# Substitutions in a nanobody designed against dehaloperoxidase A

The starting design was a 118-residue nanobody (VHH) modelled against a mostly helical surface of dehaloperoxidase A from Amphitrite ornata. All structures and binding effects described here were computed, not measured.

Target sequence: MGFKQDIATIRGDLRTYAQDIFLAFLNKYPDERRYFKNYVGKSDQELKSMAKFGDHTEKVFNLMMEVADRATDCVPLASDANTLVQMKQHSSLTTGNFEKLFVALVEYMRASGQSFDSQSWDRFGKNLVSALSSAGMK

Starting nanobody: EVQLVESGGGLVQPGRSLTLSCAASGFTINFYGMGWYRQAPGKQRELVAAIRPRKTEYADSVKGRFTISRDNAKNSIYLQMNSLRPEDTALYYCARISVTGNEEENVWGQGTQVTVSS

Predicted structure:
Amino acid sequence: MGFKQDIATIRGDLRTYAQDIFLAFLNKYPDERRYFKNYVGKSDQELKSMAKFGDHTEKVFNLMMEVADRATDCVPLASDANTLVQMKQHSSLTTGNFEKLFVALVEYMRASGQSFDSQSWDRFGKNLVSALSSAGMK
Amino acid sequence: EVQLVESGGGLVQPGRSLTLSCAASGFTINFYGMGWYRQAPGKQRELVAAIRPRKTEYADSVKGRFTISRDNAKNSIYLQMNSLRPEDTALYYCARISVTGNEEENVWGQGTQVTVSS
Repeated sequence: MGFKQDIATIRGDLRTYAQDIFLAFLNKYPDERRYFKNYVGKSDQELKSMAKFGDHTEKVFNLMMEVADRATDCVPLASDANTLVQMKQHSSLTTGNFEKLFVALVEYMRASGQSFDSQSWDRFGKNLVSALSSAGMK
Repeated sequence: EVQLVESGGGLVQPGRSLTLSCAASGFTINFYGMGWYRQAPGKQRELVAAIRPRKTEYADSVKGRFTISRDNAKNSIYLQMNSLRPEDTALYYCARISVTGNEEENVWGQGTQVTVSS
């Protein structure tokens, strides 16, 4: 119930949530910027002014919300995990990158001042990482 | 390591304004709950204002008079206090607000004194 409401909440202001959560991730895990070379050496304000940053993060979170919306009891569809593993954009990523993103997402939710079901998002993140590993992601 | 340093307290007359500042070090404030608390002599510490990524809140006694703000580039928060009253006299603390809601788990500054008196 809370998890489904959270999807609607994030979709209702998708670009802002996407940018803010992704920035929280990059600030918590500075080494993760190596996978996003265009973002190296830029401040939060500089990144928010870049159209490609906004477009990219919005696409990432739109996909995340679709996978979350199709999940049952915070367990994603195996077909969605397979699709995520096969994406060209993910060819250099590992489950560790996804783990870190969800740690930052959950932390953001707990600090946000909104009534997110952060425990369900933690479960979803762990289940997704497990599904990605089962689908062949390193 | 993680530190919060308040400044800007002082003695002011009723009806006047004062701005408090809090500089954070050892962490980036951008995505945490940050707040101002105050403690008058003989009273319990109380939340005055909090700023979170998606919510800003104020104690009823200060609504419309006080404004909390955040400057991420300076890693600092501020409290603009207008129309000050003698009952606003207190030691004001900056805090990083714990996600558990337990104030003992907050990161606290040392406090800055505000005295509103004729």

Numbering is sequential along each chain, without an antibody scheme. In CDR1, Phe31 rested against target Asp20, Leu23, Ala24 and Tyr108, and Asn30 hydrogen-bonded to target Asp44. CDR2 residues Arg52 to Lys55 lay along a target helix end and loop spanning Tyr108 to Gln114, with Arg54 also reaching target Asp13 and Tyr17. In CDR3, Val99 met target Arg110. Each trial modified the best nanobody so far, termed the reference.

## Trial 1: G33A+T56I

In this nanobody, G33A+T56I was predicted to boost binding, and the variant became the reference. CDR1 position 33 grazed target Ala111 as either glycine or alanine, while CDR2 position 56 made no lasting contact in either form. The contacts did not explain the gain, and neither substitution could be credited individually.

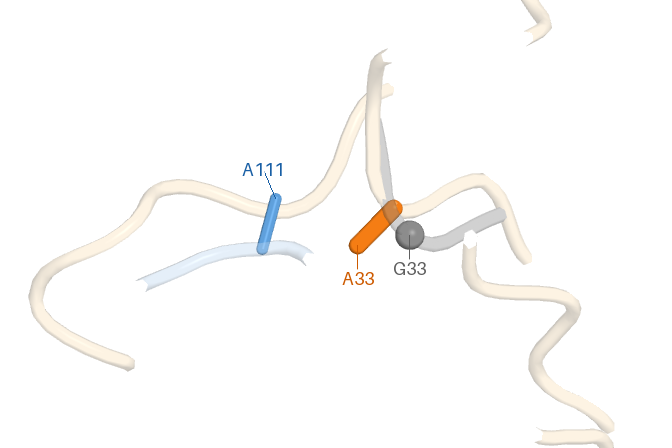
Binder G33A beside target Ala111, with the old residue in gray, the new side chain in orange and the target in blue. Each close-up shows one of several predicted models, with close polar atoms joined by dashes; the text goes by what most predictions agree on, which may be fewer bonds.

## Trial 2: F31L+R52Y

As modelled, F31L+R52Y made the nanobody bind far worse. Binder Phe31 had rested on target Asp20, Leu23 and Ala24, and binder Arg52 on target Ser112 and Gly113. The variant could not be placed reliably, so its contacts were unknown, and this trial alone could not apportion the loss.

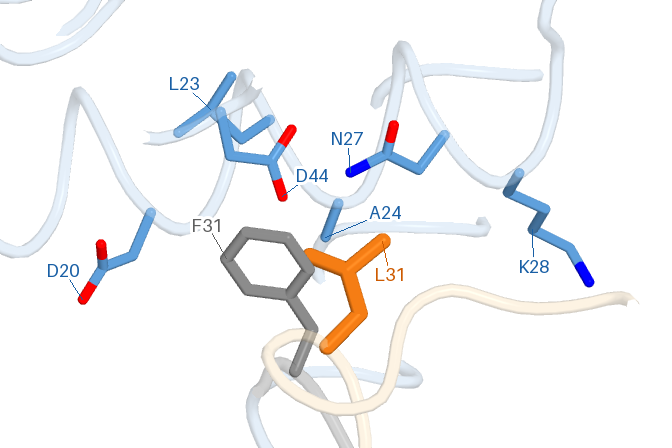
Binder F31L overlaid on the earlier pose, near target Asp20, Leu23 and Ala24.

## Trial 3: N30Q+R54L

For N30Q+R54L, binding was expected to fall sharply. Binder Asn30 had only brushed target Asp44 in the reference, whereas binder Arg54 had formed a salt bridge with target Asp13 and a hydrogen bond to target Tyr17. No dependable binding mode emerged, plausibly because a leucine side chain can form neither bond, although N30Q may have contributed.

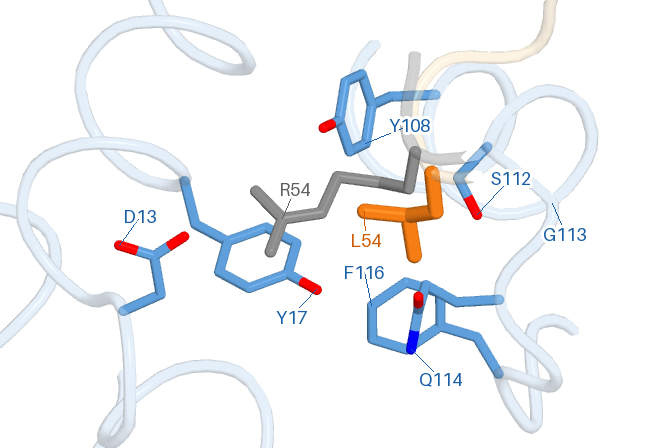
Binder R54L overlaid on the earlier pose, near target Asp13, Tyr17 and Ser112.

## Trial 4: F31L

F31L was roughly neutral for predicted binding and was not carried forward. Binder Leu31 kept the contacts with target Asp20, Leu23 and Ala24 and also touched Tyr108, suggesting that an aliphatic side chain could stand in for the ring. This implicated R52Y, alone or through the pairing, in the loss in trial 2.

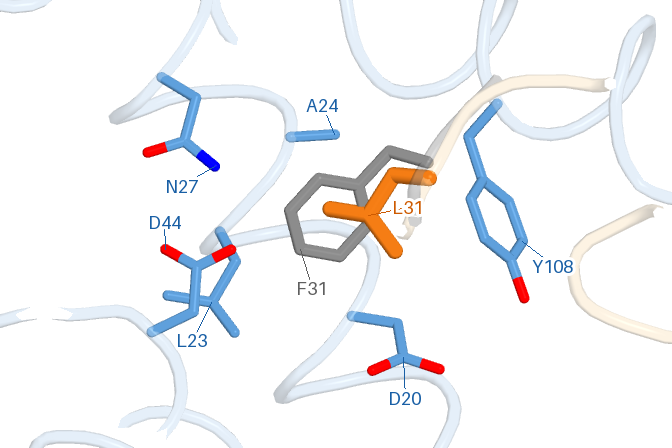
Binder F31L among target Asp20, Leu23, Ala24 and Tyr108.

## Trial 5: Y32G+R54N

Set against the reference, the Y32G+R54N variant was far inferior in predicted binding. Its position on the target was unresolved. Tyr32 in CDR1 had only skimmed target Ala111, while binder Arg54 had been extensively engaged. Short, neutral asparagine could not reproduce the salt bridge to target Asp13, and glycine may have loosened CDR1, but the effects were not separated.

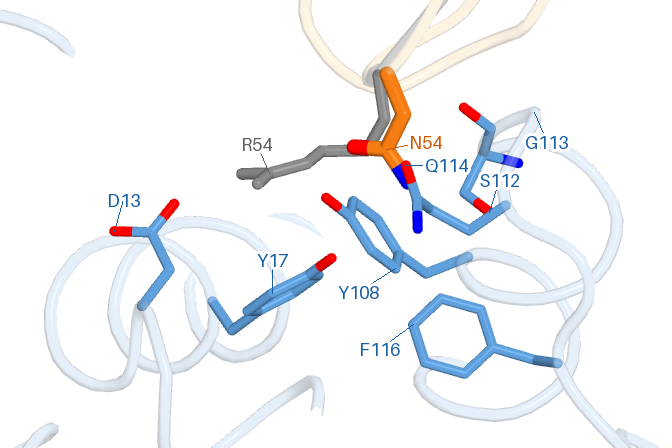
Binder R54N superimposed on the earlier pose, with target Asp13, Tyr17 and Gln114.

## Trial 6: N30Y

Weaker binding was computed for N30Y. Binder Tyr30 exchanged asparagine's marginal contact with target Asp44 for packing and a hydrogen bond with target Asp20, and binder Phe31 gained contact with target Asn27. These additions did not account for the decline, though partly burying the Asp20 carboxylate may have cost more than the new bond returned.

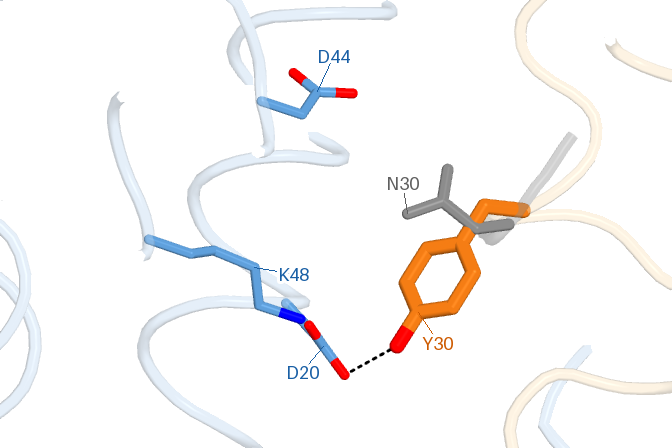
Binder N30Y with target Asp20, Asp44 and Lys48.

## Trial 7: R54L

In this nanobody, R54L greatly reduced predicted binding. Besides bonding to target Asp13 and Tyr17, binder Arg54 had lain against target Tyr17, Ser112 and Gln114 and shared a backbone hydrogen bond with Ser112. The leucine variant had no reliable placement. R54L therefore sufficed for a loss like that in trial 3.

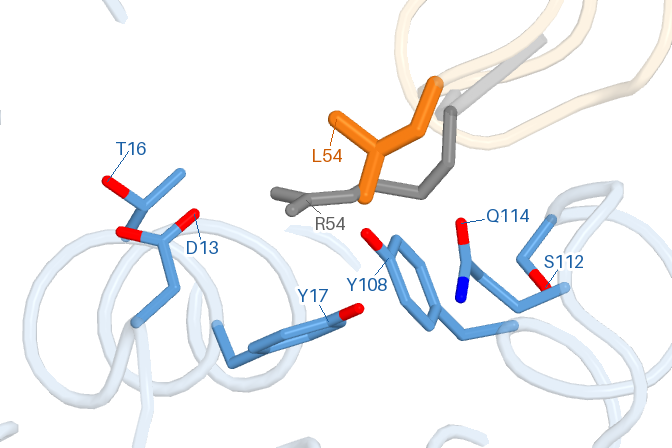
Binder R54L superimposed on the earlier pose, with target Asp13, Thr16 and Tyr17.

## Trial 8: R54F

R54F was predicted to make the nanobody bind far worse. No well-defined complex was obtained. A phenyl ring could in principle lie against target Tyr17 as arginine had, but it offers no charge to target Asp13, suggesting that bulk alone was insufficient.

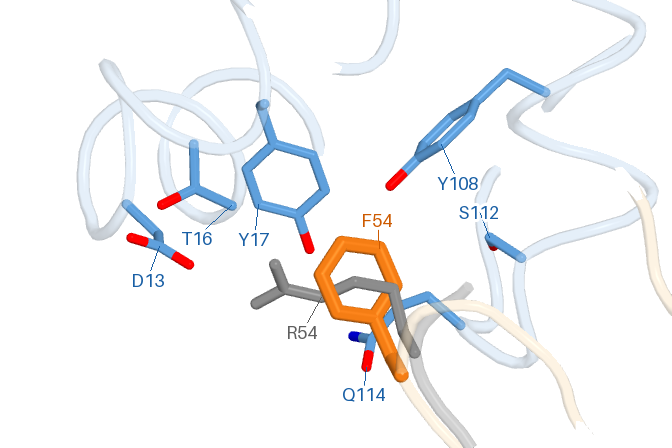
Binder R54F overlaid on the earlier pose, beside target Asp13, Tyr17 and Tyr108.

## Trial 9: Y32T

For Y32T, binding was expected to rise, and the variant became the reference. Binder Thr32, like tyrosine, made only glancing contact with target Ala111. However, binder Ala33 now settled against Ala111, and binder Arg52 hydrogen-bonded to its backbone. The benefit appeared indirect, with the smaller side chain perhaps letting both loops seat better on the helix end.

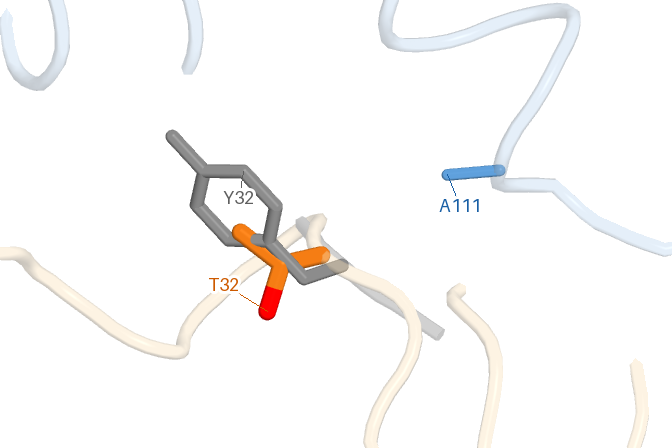
Binder Y32T beside target Ala111.

## Trial 10: R52Y+K55S

R52Y+K55S was strongly unfavorable for predicted binding. Binder Arg52 had bonded to the backbone of target Ala111 and contacted Ser112 and Gly113, the last also touched by binder Lys55. The variant's orientation was uncertain. It lacked two long, positive side chains that may have suited the exposed carbonyls of a helix end, although neither substitution was tested singly.

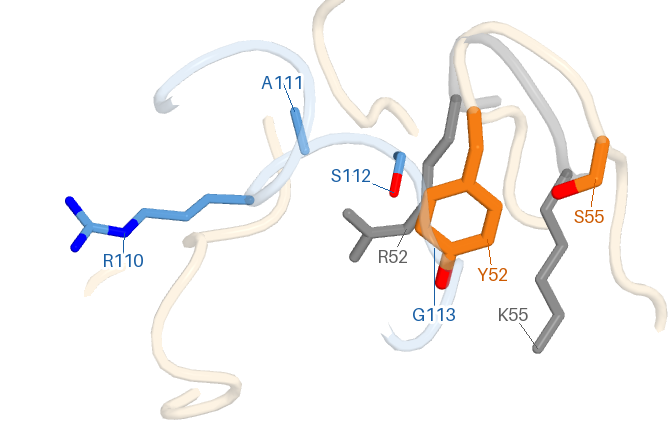
Binder R52Y+K55S with target Arg110, Ala111, Ser112 and Gly113.

## Trial 11: F31N+R54I

Compared with the reference, the F31N+R54I variant showed far poorer modelled binding. It had no trustworthy placement. A polar amide replaced the ring that had covered target Asp20, Leu23, Ala24 and Tyr108, while a hydrocarbon replaced the charged partner of target Asp13. Either mismatch could have contributed.

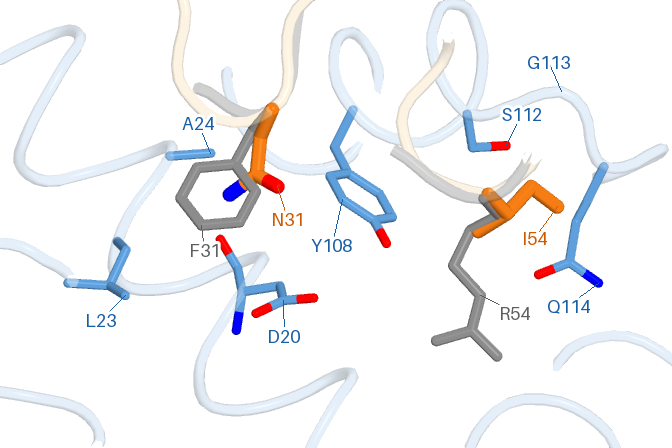
Binder F31N+R54I overlaid on the earlier pose, with target Leu23, Ala24, Ser112 and Gln114.

## Trial 12: A33Y

The computation gave weaker binding for A33Y. Binder Tyr33 kept only slight contact with target Ala111, where alanine had sat closely. Binder Arg52 gained a hydrogen bond to the target Arg110 backbone, and both it and binder Val99 gained packing against Ala111, but binder Arg54 lost its packing against target Ser112. The large ring probably shifted the loops into a poorer fit.

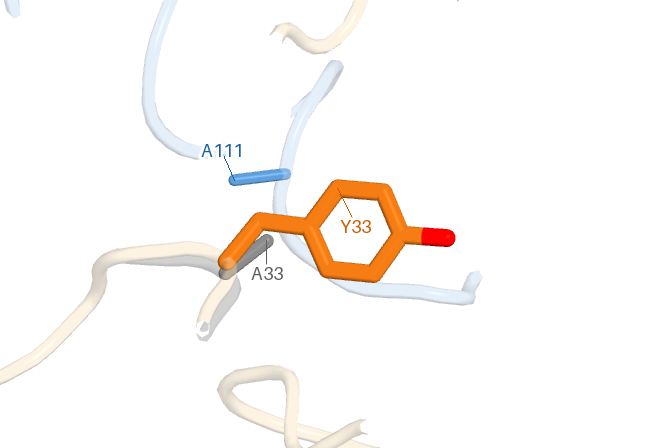
Binder A33Y beside target Ala111.

## Trial 13: R54V

In this background, R54V severely reduced expected binding. The variant could not be positioned with confidence. Short, nonpolar valine presumably could replace neither arginine's salt bridge to target Asp13 nor its hydrogen bond to target Gln114. The gain from Y32T had not made binder Arg54 dispensable.

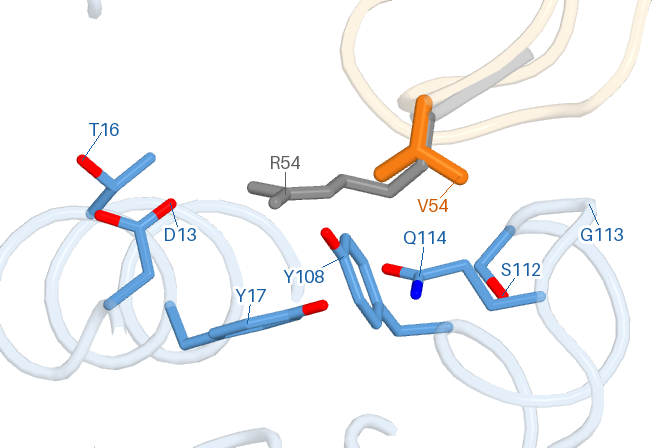
Binder R54V superimposed on the earlier pose, near target Asp13, Tyr17 and Gln114.

## Trial 14: F31L

As modelled, F31L made the nanobody bind better, and the variant became the reference. Binder Leu31 retained target Asp20, Leu23 and Ala24 but gave up Tyr108, while binder Val99 gained contact with target Glu107. The same substitution had been neutral in trial 4, whose background differed only in having Tyr32, so its benefit apparently depended on the neighboring Thr32.

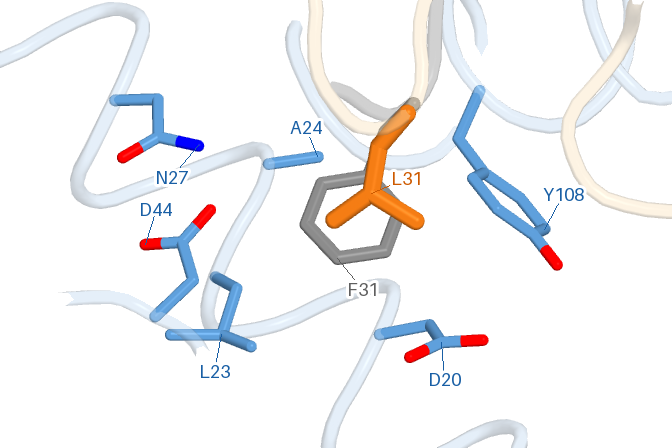
Binder F31L with target Asp20, Leu23, Ala24 and Tyr108.

## Trial 15: L31I

For L31I, binding was expected to fall. Binder Ile31 still met target Asp20, Leu23 and Ala24, but binder Thr28 lost contact with target Asn27. Isoleucine matches leucine in size yet branches nearer the backbone, which may have altered how CDR1 lay along the helix.

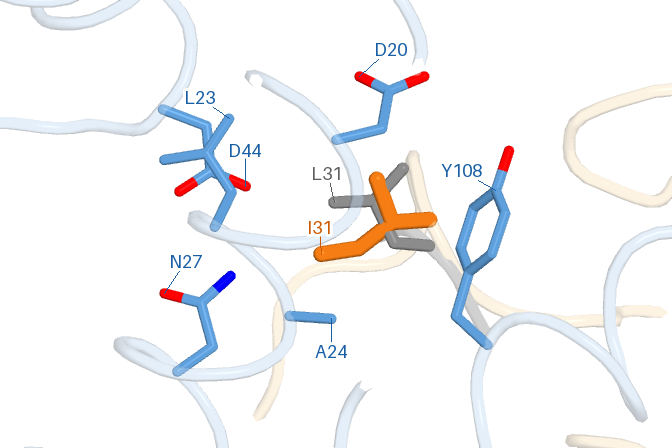
Binder L31I with target Asp20, Leu23, Ala24 and Asn27.

## Trial 16: L31G

L31G was highly unfavorable for computed binding. Binder Gly31 lost the contacts with target Asp20, Leu23 and Ala24 and merely grazed Tyr108 and Ala111, while binder Val99 lost target Glu107. Removing the side chain probably left the nonpolar patch uncovered and CDR1 more flexible.

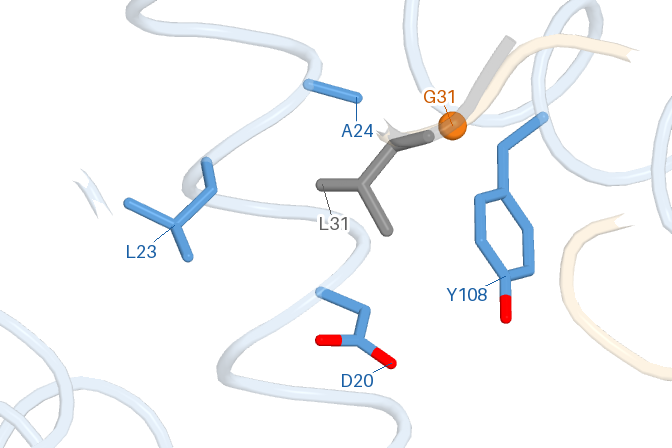
Binder L31G among target Asp20, Leu23, Ala24 and Tyr108.

## Trial 17: R54G

Set against the reference, the R54G variant was predicted to be a far inferior binder. No reliable arrangement emerged. Glycine retains the backbone groups needed to bond with target Ser112, so the loss suggested a need for arginine's side chain near target Asp13, Tyr17 and Gln114, although added flexibility may also have mattered.

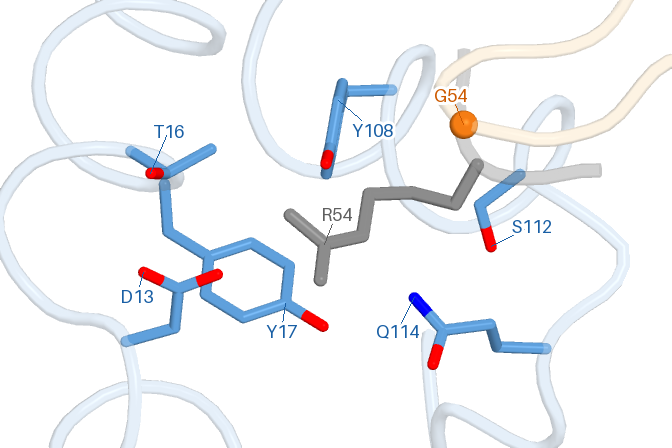
Binder R54G with target Asp13, Tyr17, Ser112 and Gln114.

## Trial 18: R54Y+V99L

Much weaker binding was computed for R54Y+V99L. Binder Arg54 had paired with target Asp13, and binder Val99 had rested against target Glu107 and Arg110. The new contacts could not be assigned. Uncharged tyrosine was the likelier cause, given the other replacements at position 54, and the separate effect of V99L remained unknown.

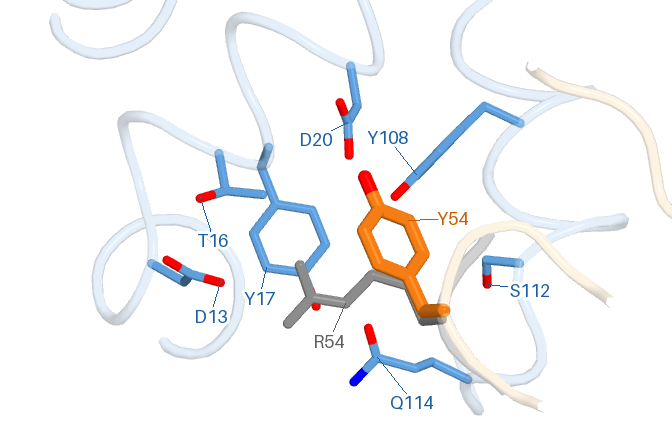
Binder R54Y overlaid on the earlier pose, near target Asp13, Tyr17 and Asp20.

## Final design and target preferences

The best design came from trial 14 and carried F31L+Y32T+G33A+T56I. Its predicted binding was far better than that of the starting design, and its interface was modelled with confidence.

Final nanobody: EVQLVESGGGLVQPGRSLTLSCAASGFTINLTAMGWYRQAPGKQRELVAAIRPRKIEYADSVKGRFTISRDNAKNSIYLQMNSLRPEDTALYYCARISVTGNEEENVWGQGTQVTVSS

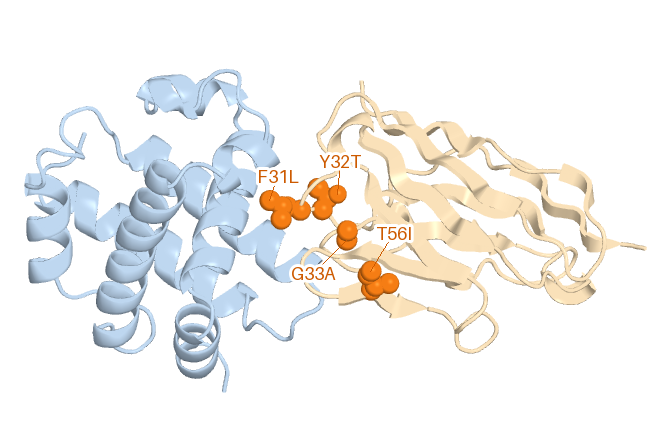
The final complex, with the target in pale blue, the nanobody in pale orange and side chains differing from the start as orange spheres.

The predictions favored an interface carried chiefly by binder positions 54 and 31. Position 54 called for arginine, whose length, charge and hydrogen-bond donors suited target Asp13, Tyr17 and Gln114. Every variant lacking it fared far worse, although no other positive residue was tried. Position 31 called for a sizeable hydrophobic side chain against target Asp20, Leu23 and Ala24, preferably leucine when Thr32 lay beside it.

Around target Ala111, the predictions favored compact binder residues, Thr32 and Ala33. Binder Arg52, Pro53 and Lys55 covered the adjoining helix end and loop, with indirect support for keeping Arg52. The substitutions to avoid were those that removed binder Arg54, put glycine or isoleucine at position 31, or introduced tyrosine at position 30 or 33, even where that added contacts.